# Substitutions in a minibinder against a DarT domain-containing protein

The target was the DarT domain-containing protein from Campylobacter hyointestinalis.

Target sequence: MGGGKSRKIFISLLKKNNIKEIYHISPLKNLASINNCGALLCKSMLQSKNIDVEFATNDLSWNLDNNKGLDDFIHFSFNLPKNNPNLNAFLYRNPNTTFAMFAMNVNVLTNFDNVYFTNINSTSNNAKIFNDFDNFNNLDFDIFRKNYSYPFPQDLKPYLQAEILIPNKINIKNLKLKKLLRYNKD

Starting binder sequence: SGSIEEADFDLSLAELFEFAKRNPSDGTEERALDLIEGFFRHKIRENPSPELYDRFEQFLRLRRWARSQ

The predicted pose of the binder on its target:
């Protein structure tokens, strides 16, 4: 993503579609690490600092060729985790874990160089990773603020998993602890 | 079938961590819950409101549910 002016049209489009904040989940126990660092860190920075944290997504399916740079990014969703098929499934598989959901105002995106987006889950072989407005404008923004329940509509499942990729770290001043989430097996 | 239990409370992370400076937490979920509970009680003591009580009740409900599992 280019300089501040080019990011303003991205932010304007998001706000037009009632997307004023984006979300990231992490096991709640990681709060101590985030506090100690003063920031939310990408996986590669956590590894270089030998910080032991539980990851919210499965990075092991990550492609090691030109896509290995995905560990240099913090992965956000446009939609609430309950409405995101990947994140919903992750909560389902971890019923004994409380998750923190962090929120970041989309205006903050102007503070970062090298912001990228994906049209579907970034770990998919078919994912487009892009920073140009034409691809951004092709995202299906109408689906991100609707409520869904399992089973998700098959035709929407990949696109509900679109991501925002924020490089390196996010200072805690830019984050709110919006929710706690826990899967209830009842 | 199941569902996702949620507690909505929209806390400033910077304010939470300023509150936490006196009691740095270890890396456990329980200590993080203790920190959040203490921060709610602190905020309520300073500036009580129906909205804050509602958010705190959501937090406590989730915490009780977690303990019952």
């Amino acid at each position: 993503m280019g300089g501040g002016k080019s990011r303003k049209i991205f932010i304007s489009l998001l706000k037009k579609n009632n997307i004023k904040e984006i979300y990231h989940i992490s096991p709640l126990k990681n709060l101590a690490s985030i506090n100690n660092c003063g920031a939310l860190l990408c996986k590669s920075m956590l590894q270089s600092k030998n910080i032991d944290v539980e990851f919210a997504t499965n990075d092991l399916s990550w492609n090691l060729d030109n896509n290995k740079g995905l560990d240099d990014f913090i992965h956000f969703s446009f939609n609430l985790p309950k409405n995101n098929p990947n994140l919903n499934a992750f909560l389902y598989r971890n019923p004994n874990t409380t998750f923190a959901m962090f929120a970041m105002n989309v205006n903050v995106l102007t503070n970062f160089d090298n912001v990228y987006f994906t049209n579907i889950n970034s770990t998919s072989n078919n994912a487009k990773i892009f920073n140009d407005f034409d691809n951004f404008n092709n995202l299906d923004f109408d689906i991100f603020r609707k409520n869904y329940s399992y089973p998700f509509p098959q035709d929407l499942k990949p696109y509900l998993q679109a991501e925002i990729l924020i490089p390196n770290k996010i200072n805690i001043k830019n984050l709110k602890l919006k929710k706690l989430l826990r899967y209830n097996k009842d | 079938s199941g569902s996702i239990e949620e507690a909505d409370f929209d806390l400033s992370l910077a304010e939470l961590f300023e509150f936490a400076k006196r009691n740095p937490s270890d890396g456990t979920e329980e200590r993080a819950l203790d920190l959040i509970e203490g921060f709610f009680r602190h905020k309520i003591r300073e500036n009580p409101s129906p909205e804050l009580y509602d958010r705190f009740e959501q937090f406590l409900r989730l915490r009780r549910w977690a303990r019952s599992q």

All structures and effects on binding described here were predicted by a model, not measured at the bench.

## Trial 1: S3N

S3N, in the binder's first strand, left predicted affinity about level with the starting design, which served as the reference. Both residues made a backbone hydrogen bond with target N184, an interaction that needs no particular side chain.

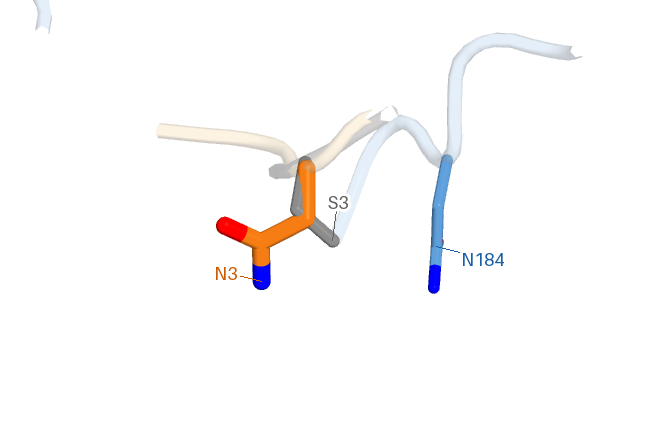
S3N beside target N184, with the old side chain in gray, the new one in orange and the target residue in blue. In every panel, a dashed line is a polar contact in that particular model; the discussion ignores those that don't recur across predictions.

## Trial 2: S3D

S3D was predicted to be tolerated, and the reference stayed the same. The backbone bond to target N184 persisted and the added negative charge found no partner, again suggesting that this position worked through its main chain.

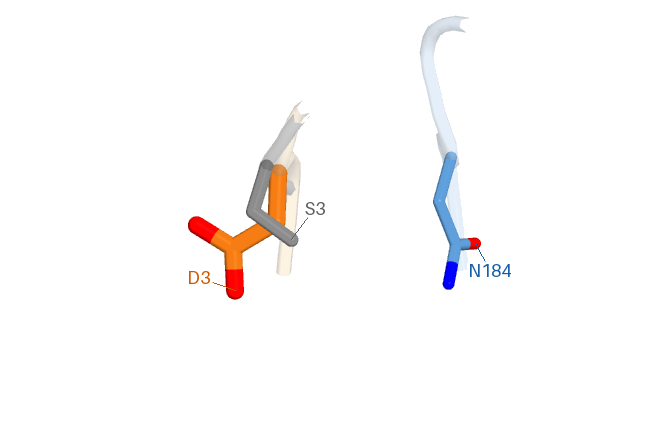
S3D beside target N184.

## Trial 3: E29S

With E29S, in the second helix, predicted binding was far weaker. The glutamate had lain against target L28 and T98, hydrogen-bonded to T98's side chain and backbone, and formed a salt bridge with R182. Serine only grazed target L28 and K29, and binder I36 also lost contact with L28. Either the direct losses or the disturbed packing nearby could have been responsible.

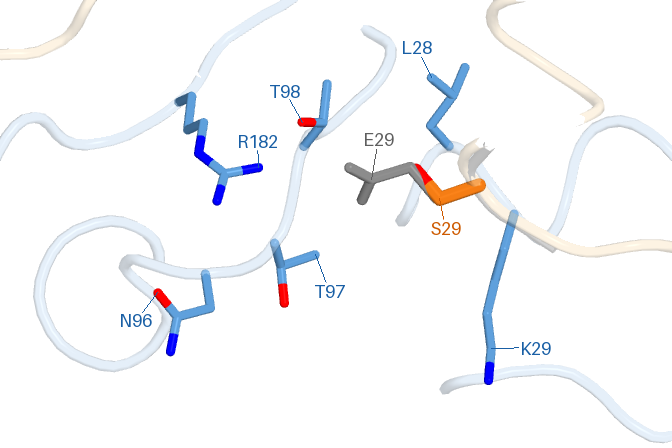
E29S with target L28, K29, N96, T97, T98 and R182.

## Trial 4: T28S

The loop substitution T28S made little difference to predicted affinity and was not kept. Threonine and serine both merely brushed target K29, so the deleted methyl group probably contributed little.

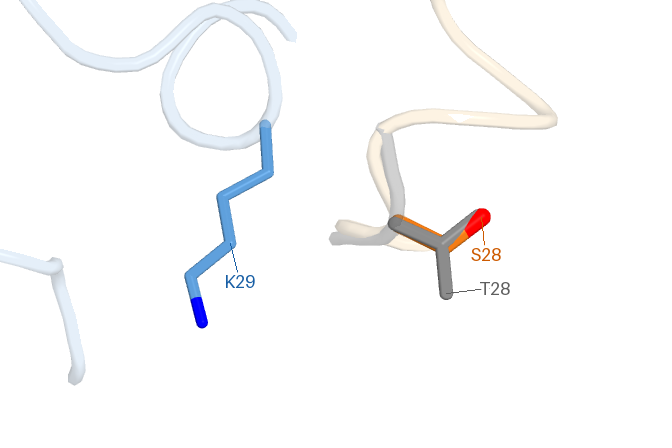
T28S near target K29.

## Trial 5: L33R

L33R, in the second helix, was strongly disfavored by the calculation. Leucine had made hydrophobic contact with target L28. Arginine instead hydrogen-bonded to target T98 and brought its positive charge close to R182, while binder I36 lost its contact with target L28. Repulsion and lost packing plausibly outweighed the new bond.

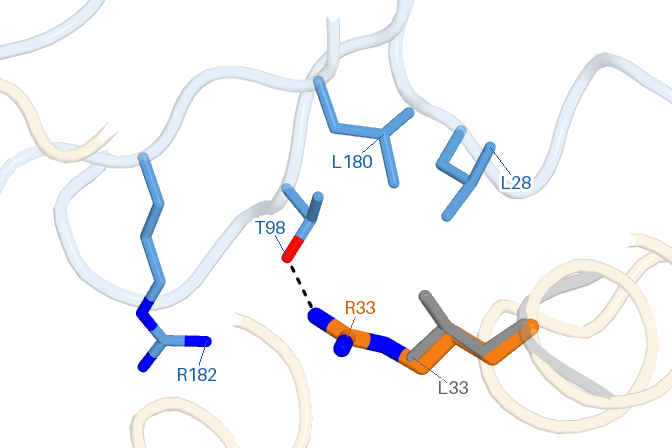
L33R with target L28, T98, L180 and R182.

## Trial 6: F17D/F59R

Predicted affinity decreased sharply with F17D/F59R. In the first helix, F17 had covered target L31, I34, N35 and I172; in the third, F59 had rested against target L180. Neither charged replacement held a steady contact. The binder shifted, bringing its L35 against target L31, A32 and N35, while its I4, F9 and D10 lost interactions. Charges likely suited these largely hydrophobic surfaces poorly, although the two effects could not be separated.

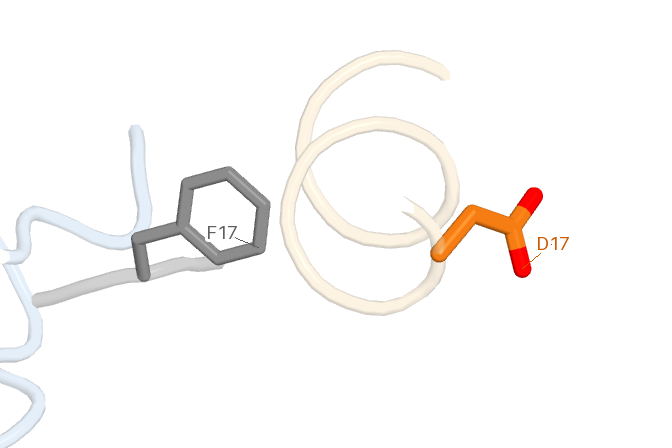
F17D, with the old binder laid onto the new pose and no target residue near enough to draw.

## Trial 7: G2K

G2K, in the N-terminal loop, was neither favored nor disfavored by the calculation. Glycine had lightly touched target Y183 through D186, whereas lysine settled against N184. The firmer contact brought no evident benefit, and the reference was retained.

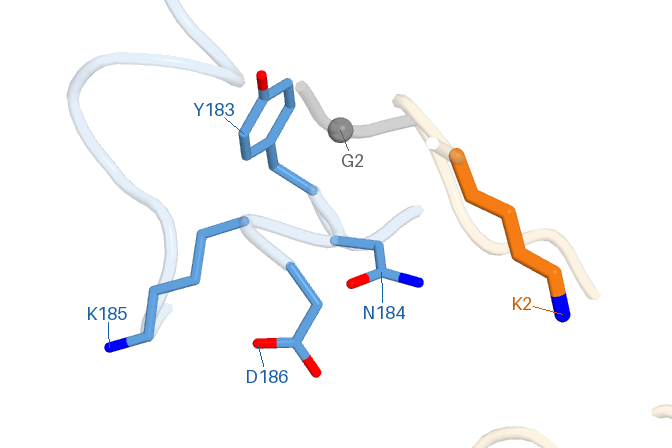
G2K alongside target Y183, N184, K185 and D186.

## Trial 8: G2S

Predicted binding was essentially unchanged by G2S, so glycine stayed. Serine hydrogen-bonded to target Y183 and lay against Y183 and K185. Contacts near a chain end may count for little because such segments are often mobile.

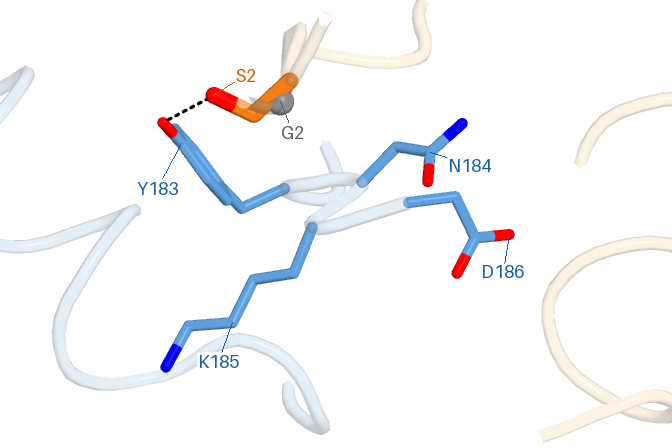
G2S alongside target Y183, N184, K185 and D186.

## Trial 9: E5F/E29D

E5F/E29D was predicted to be highly damaging. In the first strand, F5 kept the backbone bond to target R182 but gave up the hydrogen bond and packing with N184. D29 bonded to the backbone of target K29 in place of the contacts with L28, T98 and R182, and binder I36 again parted from target L28. Keeping the charge thus did not preserve glutamate's contacts, though either substitution could have caused the decline.

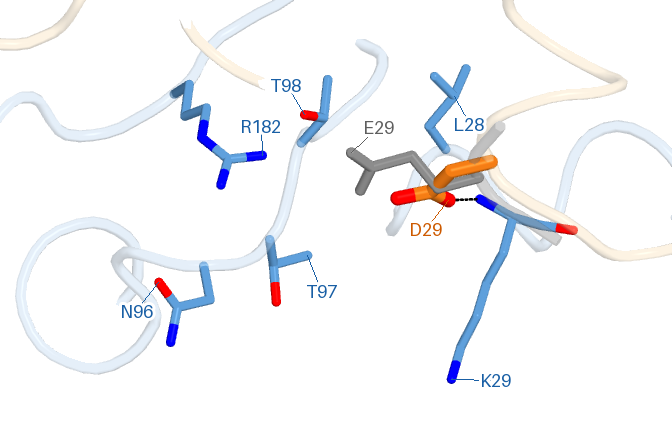
E29D with target L28, K29, N96, T97, T98 and R182.

## Trial 10: R31G

R31G, in the second helix, made the design more likely to bind, by the model, and this variant became the reference. Neither arginine nor glycine held a steady contact with the target, so the contacts did not explain the gain.

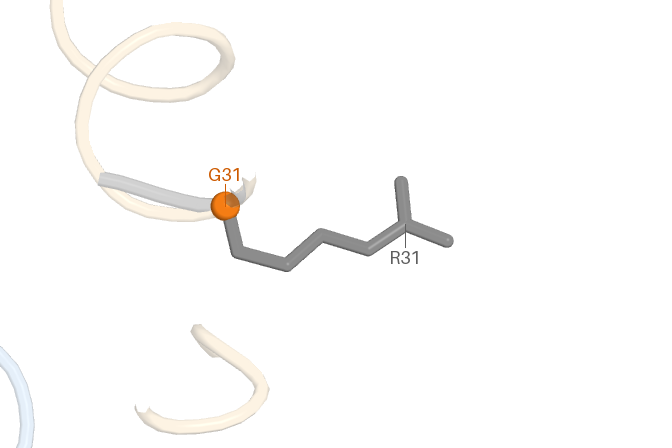
R31G, with no target residue near enough to draw.

## Trial 11: F17M

F17M left predicted affinity close to that of the new reference and was not carried forward. Of phenylalanine's partners, methionine retained only target I172, while binder I36 picked up a contact with target L31. A flexible hydrophobic residue apparently sufficed, perhaps with help from I36.

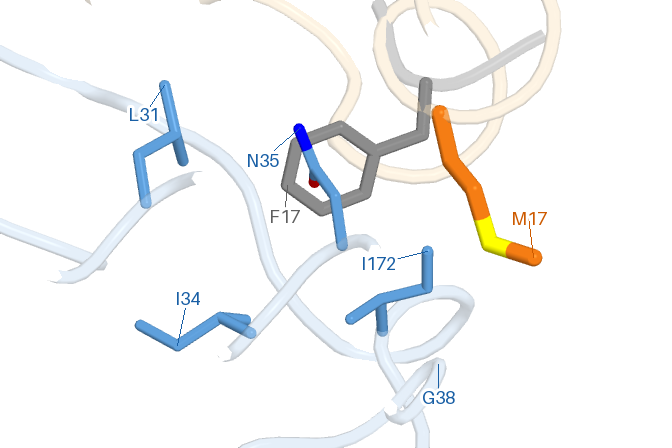
F17M with target L31, I34, N35, G38 and I172.

## Trial 12: S25P

Predicted affinity increased with S25P, which joined R31G in the reference. Both serine and proline sat against target A32, and binder I36 gained contact with target L31, although that had also happened with F17M without benefit. Proline restricts backbone motion and may have steadied this loop ahead of the second helix.

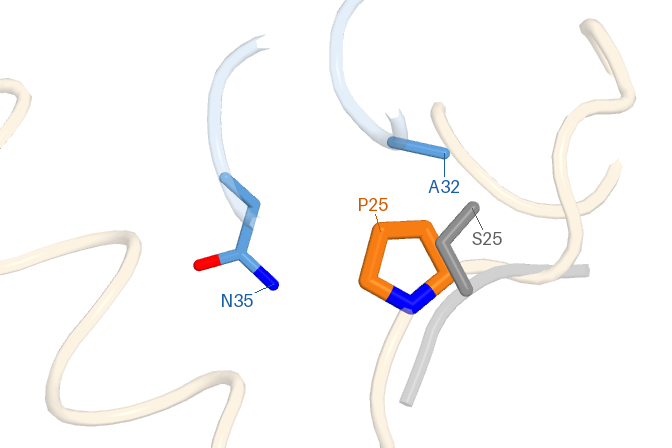
S25P near target A32 and N35.

## Trial 13: F9T/L16V

The calculation favored F9T/L16V, and both substitutions entered the reference. In the loop between the strands, F9 had leaned on target L177 and L180. Threonine kept the L180 contact and the backbone bond to K178, and added hydrogen bonds to the backbone of target L177, K178 and K179, though binder D8 lost its packing against K179.

In the first helix, L16 had only skimmed target L31 and L177, and valine made no steady contact. A small hydroxyl-bearing residue may have suited the target's strand edge, but neither substitution was tested alone.

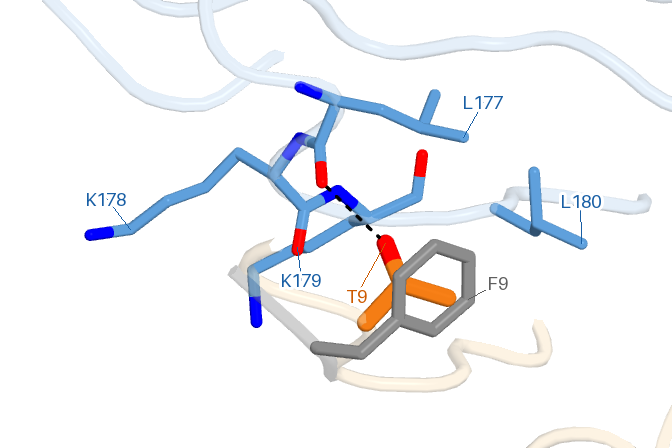
F9T with target L177, K178, K179 and L180.

## Trial 14: L62F

With L62F, in the third helix, the design was about as likely to bind, by the model, and leucine was retained. The ring extended the contact from target L180 to T98, L181 and R182 as well, but leucine apparently already supplied the packing that mattered.

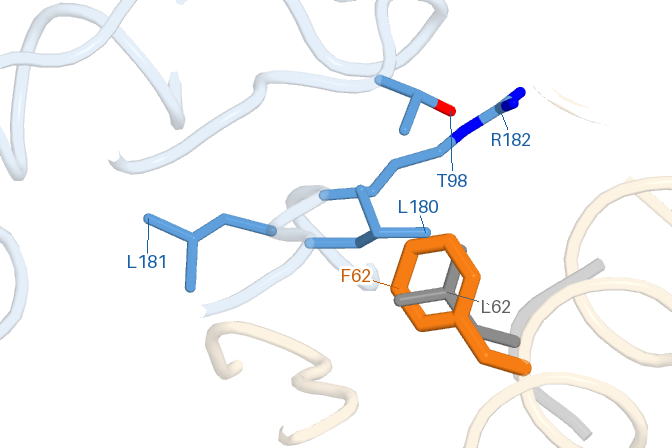
L62F with target T98, L180, L181 and R182.

## Trial 15: D10N/L62P

D10N/L62P weakened predicted binding. In the second strand, N10 kept its backbone bonds but exchanged salt bridges with target K176 and K178 for a hydrogen bond to K176. P62 lost contact with target L180, and binder I4, E5 and A66 lost interactions with target L181, N184 and R182, respectively. The missing charge, proline's tendency to disrupt helices, or both could have been the cause.

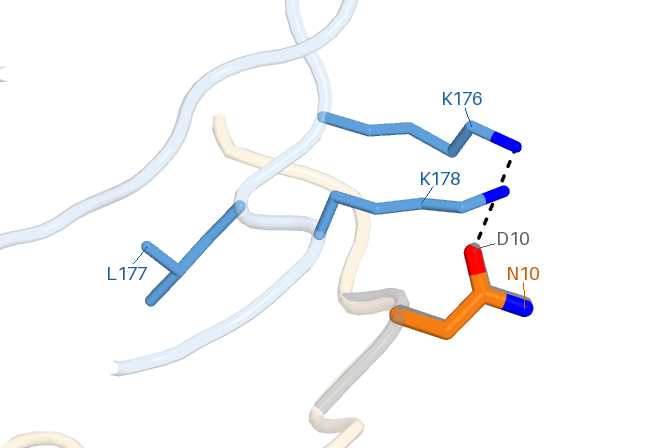
D10N with target K176, L177 and K178.

## Trial 16: E29T

E29T was predicted to be tolerated but was not adopted. Threonine only grazed target L28, K29 and T98, giving up the bonds to T98 and R182, and binder T9 lost contact with target L180. Glutamate's polar contacts therefore appeared dispensable in this reference. Unlike the variants containing E29S or E29D, this one kept binder I36 against target L28, which might explain the contrast, though the background had also changed.

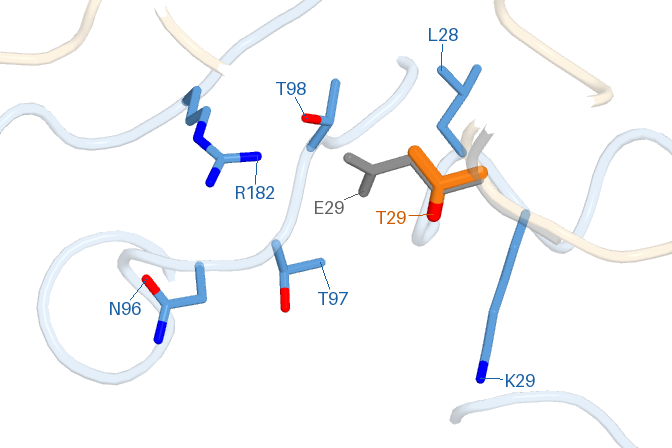
E29T with target L28, K29, N96, T97, T98 and R182.

## Trial 17: T9M

Predicted affinity held steady with T9M, leaving the reference in place. Methionine kept the backbone bond to target K178 and replaced threonine's other hydrogen bonds with packing along L177 through L180. The hydroxyl thus seemed unnecessary, a further reason not to credit it with the gain from F9T/L16V.

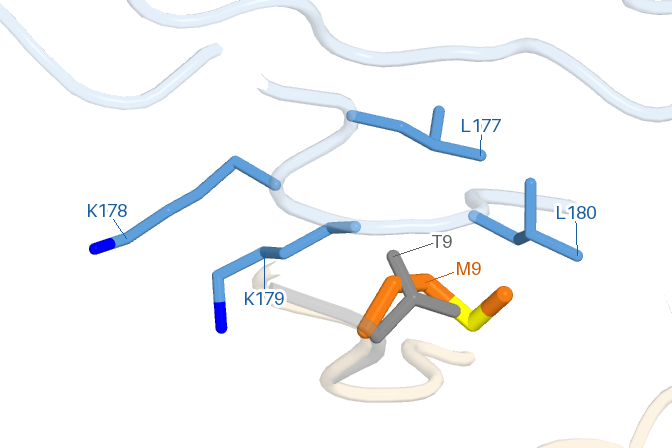
T9M with target L177, K178, K179 and L180.

## The final design

The best design was that of trial 13, carrying F9T/L16V/S25P/R31G. Its predicted binding was far stronger than that of the start, and its interface was modelled with confidence.

Final binder sequence: SGSIEEADTDLSLAEVFEFAKRNPPDGTEEGALDLIEGFFRHKIRENPSPELYDRFEQFLRLRRWARSQ

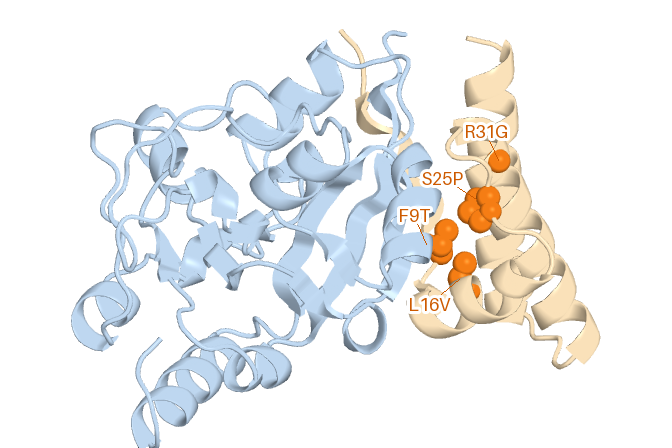
The final complex, with the target in pale blue, the binder in pale orange and side chains that differ from the start as orange spheres.

## What this target wants from a binder

The predictions favored a binder whose residues 3 to 13 paired, backbone to backbone, with the target stretch from L175 to N184. Along it, acidic E6, D8 and D10 met the target lysines K176, K178 and K179, and hydrophobic I4 lay against target L91 and L181. Binder positions 2 and 3 accepted the polar replacements tried, and position 9 did equally well with threonine or methionine.

The favored helices supplied hydrophobic side chains: L13 and phenylalanine or methionine at 17 near target I172; A32, L33 and I36 against target L28; and F59 and leucine or phenylalanine at 62 against target L180. Binder position 29 accommodated glutamate or, in the final background, threonine. The model also preferred P25, G31 and the T9/V16 pair, for reasons the contacts left uncertain.

The predictions argued against serine at binder position 29 and arginine at 33, and every variant that separated binder I36 from target L28 fared much worse. Charges at binder positions 17 and 59, E5F/E29D and D10N/L62P were also disfavored, although each was assessed only as a pair.